The target is a pentapeptide repeats family protein from Carnobacteriaceae.

Target sequence: MKPIKKELPRIPKQLILADFDEIEDEAFYENCLFENCTLSNRQLDKVCFKHSRFINVTFENMTFHQLELLDVEFHKCNISNTEMIGVILHRSLLKGSKFVGCNFSEGMVLDTSFEDCFGNYSFFSYTTFKRVVFEATSLIESDFFEVKWQKLQFDQCNLDGANFMNTDLRGLDFSTSTFEKIALSFDLLKGCTINPQQSLVLVAALGVNIS

Starting nanobody, numbered sequentially along the chain: QVQLQESGGGLVMTGGSLRLSCAVSGRTDIINTYAWFRQAPGKEREFVSGMNLRSGSTYSADSVKDRFTISRDKTKNTVYLQMNSLKPEDTAVYYCAASRYSSDDLISNEDLYQYWGQGTQVTVSS

Computed backbone of the complex, before any changes:
């Protein structure tokens, strides 16, 4: 599987230690380090984080409207069950992090990597991806319904039970990933790359008996 | 859900002026940035000028700086590009674009624009 050439996060060497104590709607955080802190029980509108790093950060019961994340890194974070419909995520990295049940629907995700993450039950429906990599990431029962994409890669991911209905699969490569079941539109499958074991899964999904 | 329609293109002599219009309709409440891009024959599409509605700032490519001005009439939901002192190298199809992106520092990055018009031709003759 060929690496995707994409832009990387632009984070300065010197970051200002910050917290969420005074966070409010339309907040702009730039060049910040958020470390070992929690943001809980808020609904925030038009918050922007840029050129910043989150280390061991937890989001609990959070809703973001029009969240913008530019040049950010999440390391060892837990943003599970966070609502962020319409999020913009650009030149970013999530590494060693959890986004279980996180809602990225209607998002715009560009030049972004998800590495060594746990994102089971996450939602990416109606999201646009451009130059995006999911690597060594669990995406069990995740939702990629009606996604638009250019250069999207799943490398060594668990996609068991994932939903790709109404998503064009031409040029998408599942061959290094795993699934025992997957939802997809067969009329959009032409040009998709799979391994031999996966071909058996897809044929069985058509109702063919395999002996 | 956001529609953009350019108008005002045409043929103009070197040194002349032209004003392009971009009528915006649909869910405009989610738009934070407007821009004009252009594409000359055989060339890649390039940024011309943009405006950030959140900051109020405008930006122009060096090649058109001081000659082209982006503006907006909120009442008419229309974005304009005033083009003065036109040169043959300004000949291109001009596109209006809109983005949900609200930060200033990537306003020239066409990848951040979700909504595009069909384009209007500008031809500058010598």
């Amino acid at each position: 599987m060929k690496p995707i050439k994409k832009e990387l996060p632009r984070i300065p060497k010197q970051l200002i230690l910050a917290d969420f104590d005074e966070i409010e709607d339309e907040a702009f955080y730039e060049n910040c380090l958020f470390e070992n802190c929690t943001l809980s029980n808020r609904q925030l509108d038009k918050v922007c984080f840029k050129h910043s790093r989150f280390i061991n950060v937890t989001f609990e019961n959070m809703t973001f409207h029009q969240l913008e994340l530019l040049d950010v890194e999440f390391h060892k974070c837990n943003i599970s069950n966070t609502e962020m419909i319409g999020v913009i995520l650009h030149r970013s990295l999530l590494k060693g992090s959890k986004f279980v049940g996180c809602n990225f629907s209607e998002g715009m995700v560009l030049d972004t990597s998800f590495e060594d993450c746990f994102g089971n039950y996450s939602f990416f429906s109606y999201t646009t991806f451009k130059r995006v990599v999911f690597e060594a990431t669990s995406l069990i029962e995740s939702d990629f319904f009606e996604v638009k994409w250019q250069k999207l890669q799943f490398d060594q991911c668990n996609l068991d039970g994932a939903n790709f209905m109404n998503t064009d699969l031409r040029g998408l490569d599942f061959s290094t990933s795993t699934f025992e079941k997957i939802a997809l539109s067969f009329d959009l499958l032409k040009g998709c790359t799979i391994n031999p074991q996966q071909s058996l899964v897809l044929v069985a999904a058509l109702g063919v008996n395999i002996s | 859900q956001v529609q953009l329609q350019e108008s005002g293109g045409g043929l103009v002599m070197t040194g002349g002026s032209l004003r392009l219009s971009c009528a915006v309709s649909g869910r405009t409440d989610i738009i934070n940035t407007y821009a004009w891009f252009r594409q000359a024959p055989g060339k890649e599409r390039e940024f011309v000028s943009g405006m950030n509605l959140r900051s109020g700032s405008t930006y122009s490519a060096d090649s058109v700086k001081d000659r082209f001005t982006i503006s907006r009439d909120k009442t008419k939901n229309t974005v304009y590009l005033q083009m003065n002192s036109l040169k043959p190298e300004d000949t291109a199809v001009y596109y209006c674009a809109a983005s949900r992106y609200s930060s200033d520092d990537l306003i020239s990055n066409e990848d951040l624009y979700q909504y595009w018009g069909q384009g209007t031709q500008v031809t500058v003759s010598s």

All structures and shifts in binding described here come from computation, and none has been checked by experiment.

## Round 1: R100W

R100W, in the binder's CDR3, is predicted to impair binding. The arginine hydrogen-bonds to the backbone of target E106, whereas the tryptophan variant cannot be placed reliably on the target. A rigid ring may be a poor substitute for that long, flexible donor. The starting design remains the incumbent.

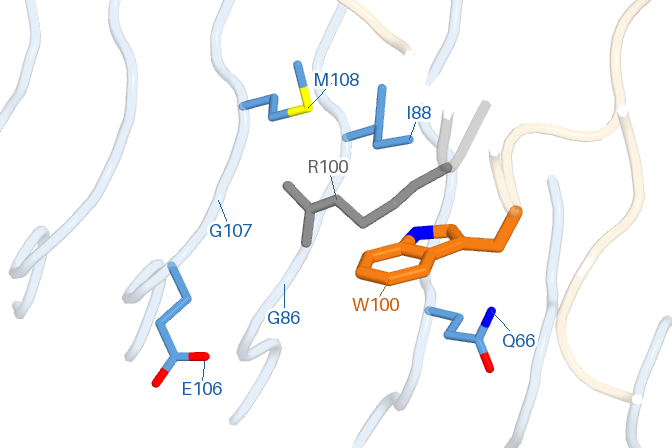
R100W near target G86, I88, E106 and M108, with the old side chain gray, the new one orange and target residues blue. Dashes in these pictures mark polar contacts in a single prediction; the text counts only contacts that most of the models share.

## Round 2: L106D

L106D, also in CDR3, gives a predicted gain and becomes the incumbent. Leucine rests against target L70 and R91, while aspartate forms a salt bridge with R91. Pairing with that positive charge seems to outweigh the lost packing, including binder Y101's contact with target E68.

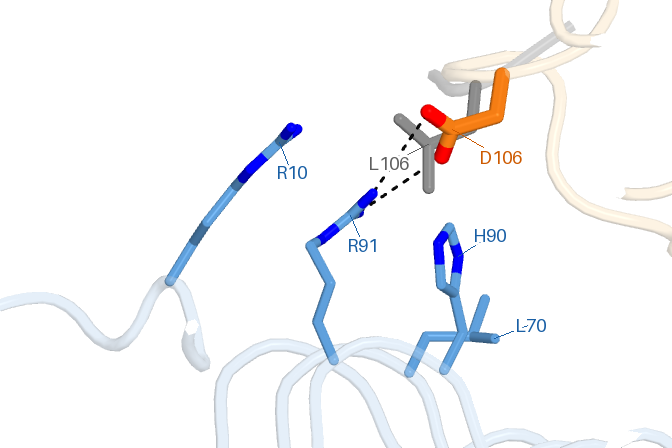
L106D with target R10, L70, H90 and R91.

## Round 3: R27H + R100N + S102Y

R27H + R100N + S102Y ranks worse and is dropped. In CDR1, position 27 loses its faint contact with target E106. N100 gives up the E106 hydrogen bond and only grazes target Q66, G86 and I88.

Y102 keeps serine's backbone bond to target E68 but loses the side-chain one, instead lying against the target and bonding to the backbone of K46, V47 and C48. Binder Y101 and S103 gain contacts with E68, while binder R54 lets go of K46. With so much rearranged, no single mutation can be blamed.

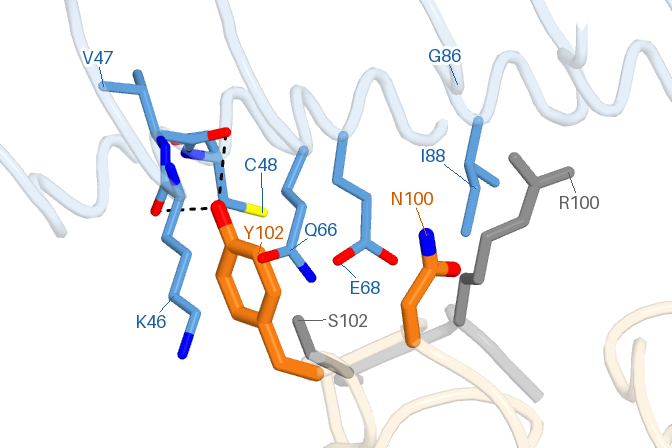
S102Y and R100N with target K46, C48, Q66, E68 and I88.

## Round 4: D105E

D105E leaves predicted binding about level, so D105 stays. In CDR3, aspartate forms a salt bridge with target K50. The longer glutamate leans on K50, hydrogen-bonds to target H51 and pairs with R91, but also approaches the target's negative D71. The new attractions may be offset by that repulsion and the lost K50 bridge.

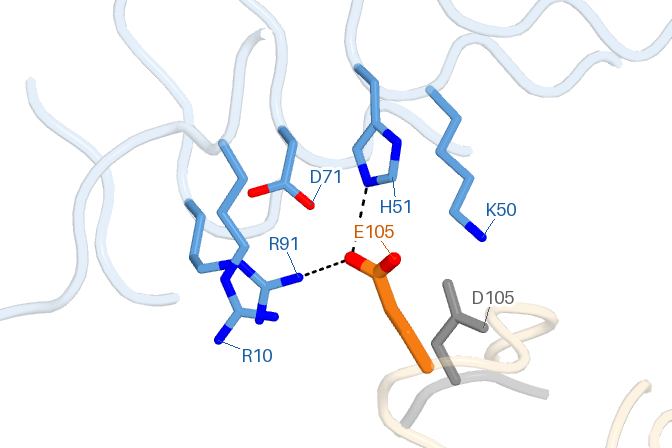
D105E with target K50, H51, D71 and R91.

## Round 5: Q114E

Q114E is predicted to strengthen binding and joins the incumbent. Both side chains sit against target M108 from the end of CDR3, and the only addition is binder R100 settling onto target G86. No new salt bridge appears, so the contacts do not clearly explain the gain.

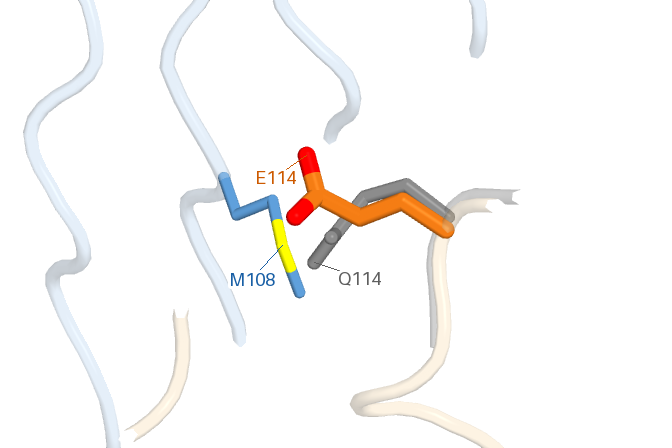
Q114E beside target M108.

## Round 6: R100D + S102H + D105W

R100D + S102H + D105W brings a large predicted loss and is discarded. It replaces the side chains that bond to the backbone of target G86 and E106, to E68 and to K50. Disturbing these polar anchors together is a plausible cause, but the modelled complex is too uncertain to separate their effects.

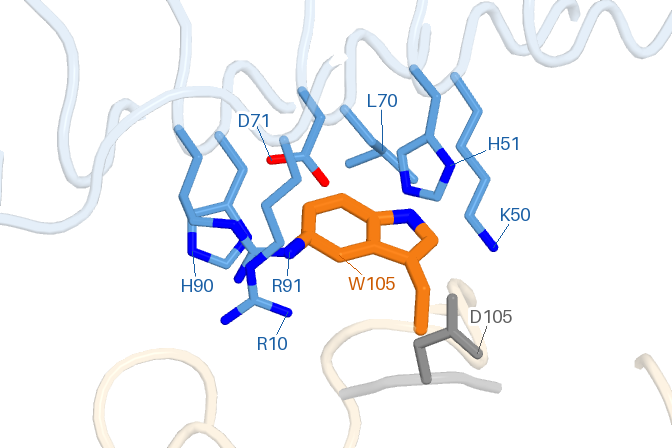
D105W with target K50, H51, L70 and R91.

## Round 7: S103T

S103T makes no real difference to the ranking, and the incumbent keeps serine. This CDR3 position swaps a hydrogen bond to target K50 for contact with target L70, which suits threonine's extra methyl group. Binder R100 also stops resting on target G86. It looks like an even trade.

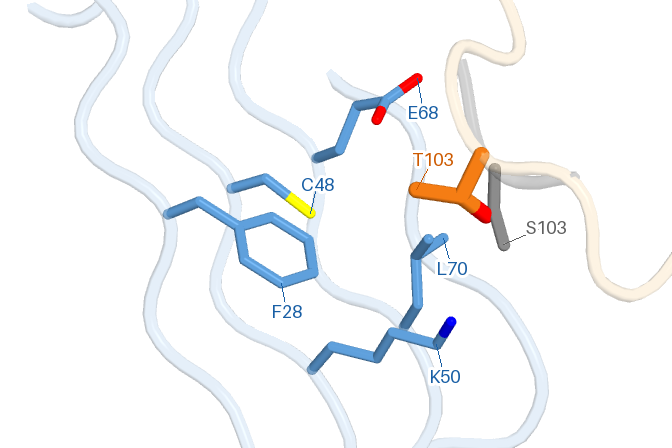
S103T with target C48, K50, E68 and L70.

## Round 8: R100Y + Y101K + L112S

R100Y + Y101K + L112S is predicted to diminish binding sharply and is not kept. In the incumbent's CDR3, Y101 covers target L70 and I88, and L112 covers target H90 and L110. Lysine and serine probably suit those largely nonpolar surfaces poorly, but R100 is lost too, and no dependable binding mode emerges to show which matters most.

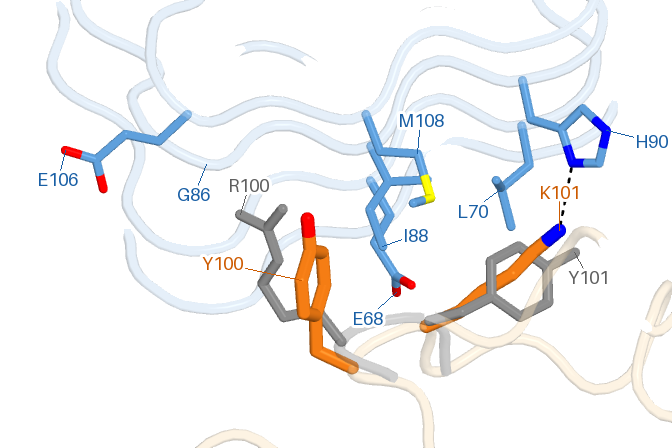
R100Y and Y101K with target L70, G86, I88 and E106.

## Round 9: R100P

R100P ranks worse, so arginine stays. Proline contacts target I88 and M108 but has no donor for the backbone of G86 or E106, and binder S103 loses its bond to target K50. Nonpolar contact apparently cannot replace those hydrogen bonds, and proline may also constrain the loop.

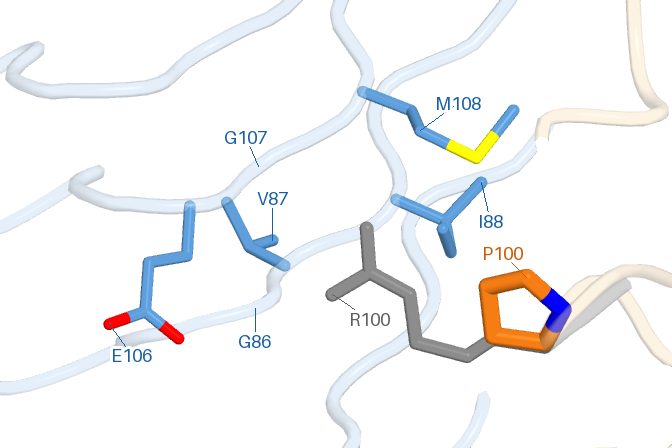
R100P with target G86, I88, E106 and M108.

## Round 10: Y101W

Y101W is predicted to weaken binding and is set aside. Tryptophan retains tyrosine's contacts with target L70 and I88 and extends to H90. The contacts alone do not account for the loss, though the bigger ring may be awkward to accommodate.

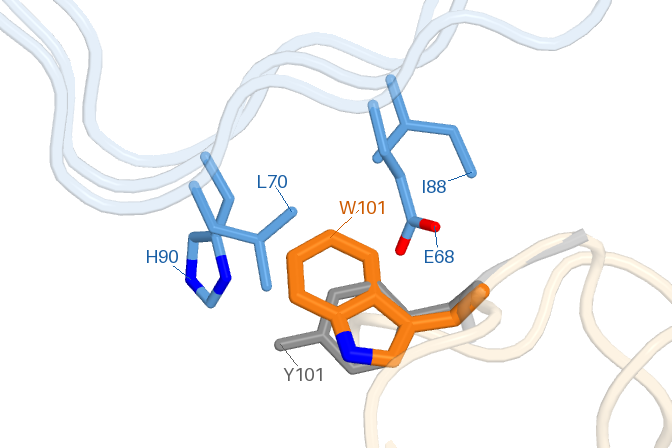
Y101W with target E68, L70, I88 and H90.

## Round 11: T33I + Y101V + S103T

T33I + Y101V + S103T is predicted to boost binding substantially, and all three mutations enter the incumbent. Position 33, in CDR1, has no lasting target contact with either side chain. V101 keeps target I88 but leaves L70, which binder T103 and D105 now touch. T103 also hydrogen-bonds to target E68, whereas serine bonded to K50. Binder R100 and L112 lose their packing against target G86 and L110, respectively.

One reading is that the smaller valine lets its neighbors settle around L70. S103T alone was neutral, but neither T33I nor Y101V is isolated, so the credit belongs to the combination.

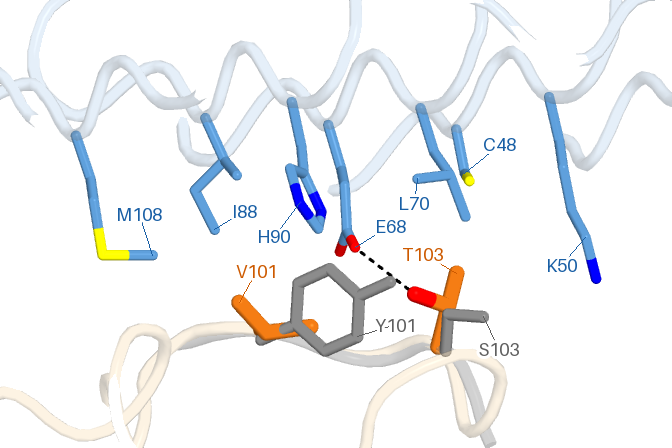
Y101V and S103T with target K50, E68, L70 and I88.

## Round 12: L112P

With L112P, predicted binding is essentially unchanged, and leucine is retained. Leucine lies against target H90, while proline only brushes H90, M108 and L110. Close packing here seems to contribute little in this design.

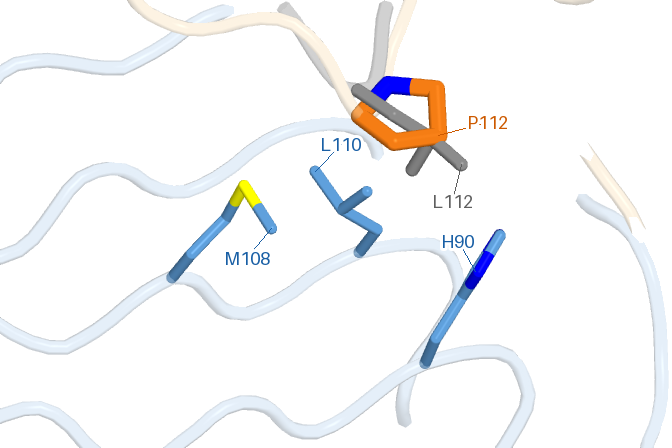
L112P with target H90, M108 and L110.

## Round 13: R100G

A large predicted loss follows R100G, leaving the incumbent in place. Glycine loses the bond to target E106's backbone and scarcely reaches I88, although binder L112 regains target L110. As with tryptophan and proline, losing arginine's polar reach is a likely cause, perhaps compounded here by a floppier loop.

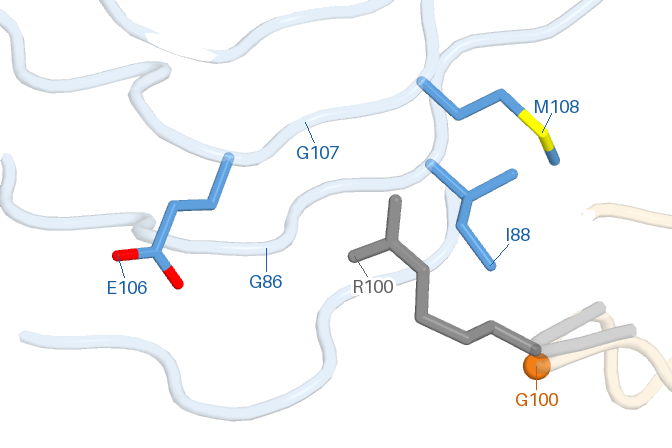
R100G with target G86, I88, E106 and M108.

## Round 14: D106E

D106E is predicted to impair binding, so aspartate stays. Both acids touch target H90 and form a salt bridge with R91, and glutamate adds packing against R91. No lost contact explains the result, but the longer chain may pay more to hold the same pairing.

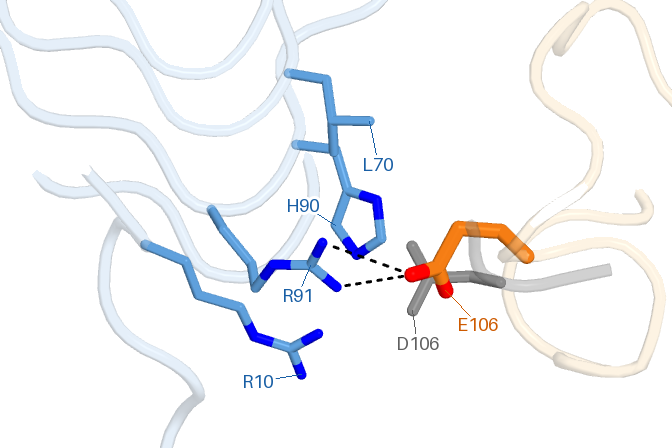
D106E with target R10, L70, H90 and R91.

## Round 15: I30L

I30L ranks about the same and is not adopted. In CDR1, leucine makes fuller contact with target Q66 than isoleucine does, and binder T103 adds a backbone hydrogen bond to target E68. Neither addition translates into a clear predicted benefit.

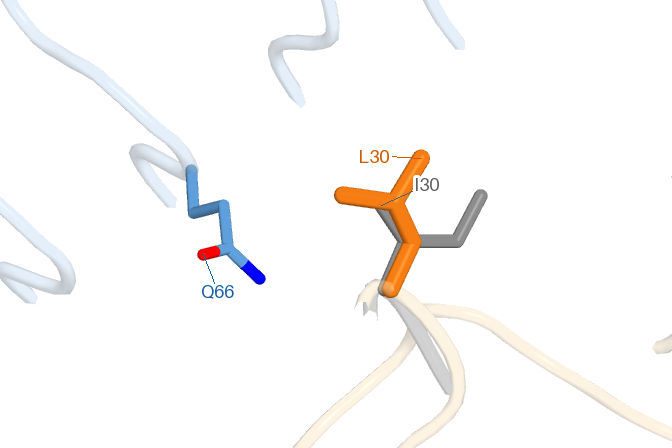
I30L beside target Q66.

## What the predictions favor

The best design is the round 11 incumbent, carrying T33I + Y101V + S103T + L106D + Q114E. It ranks far better than the start, and its interface is modelled with confidence.

Final sequence: QVQLQESGGGLVMTGGSLRLSCAVSGRTDIINIYAWFRQAPGKEREFVSGMNLRSGSTYSADSVKDRFTISRDKTKNTVYLQMNSLKPEDTAVYYCAASRVSTDDDISNEDLYEYWGQGTQVTVSS

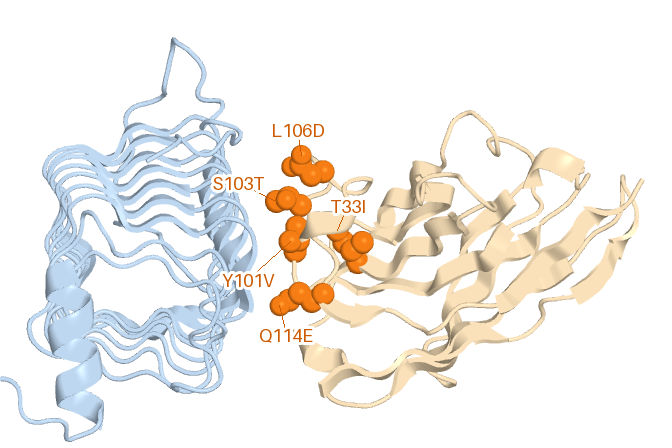
The final complex, with the target pale blue, the binder pale orange and side chains that differ from the start as orange spheres.

CDR3 carries most of the interface, with CDR2's R54 bonding to the backbone of target K46. The predictions favor arginine at binder position 100, directed at target E106's backbone, and small hydroxyl side chains at 102 and 103 for target E68. A compact nonpolar residue at 101 fits against target I88, at least alongside I33 and T103.

The target's positive residues call for acids: either aspartate or glutamate at binder 105 near K50, and aspartate specifically at 106 for R91. Binder D111 pairs with target K130 and R131, though it was never varied. Glutamate is preferred to glutamine at 114, beside target M108, and position 112, by target H90, accepts leucine or proline.

The changes to avoid are replacing R100, enlarging 101 to tryptophan, lengthening D106 and stripping several CDR3 anchors at once.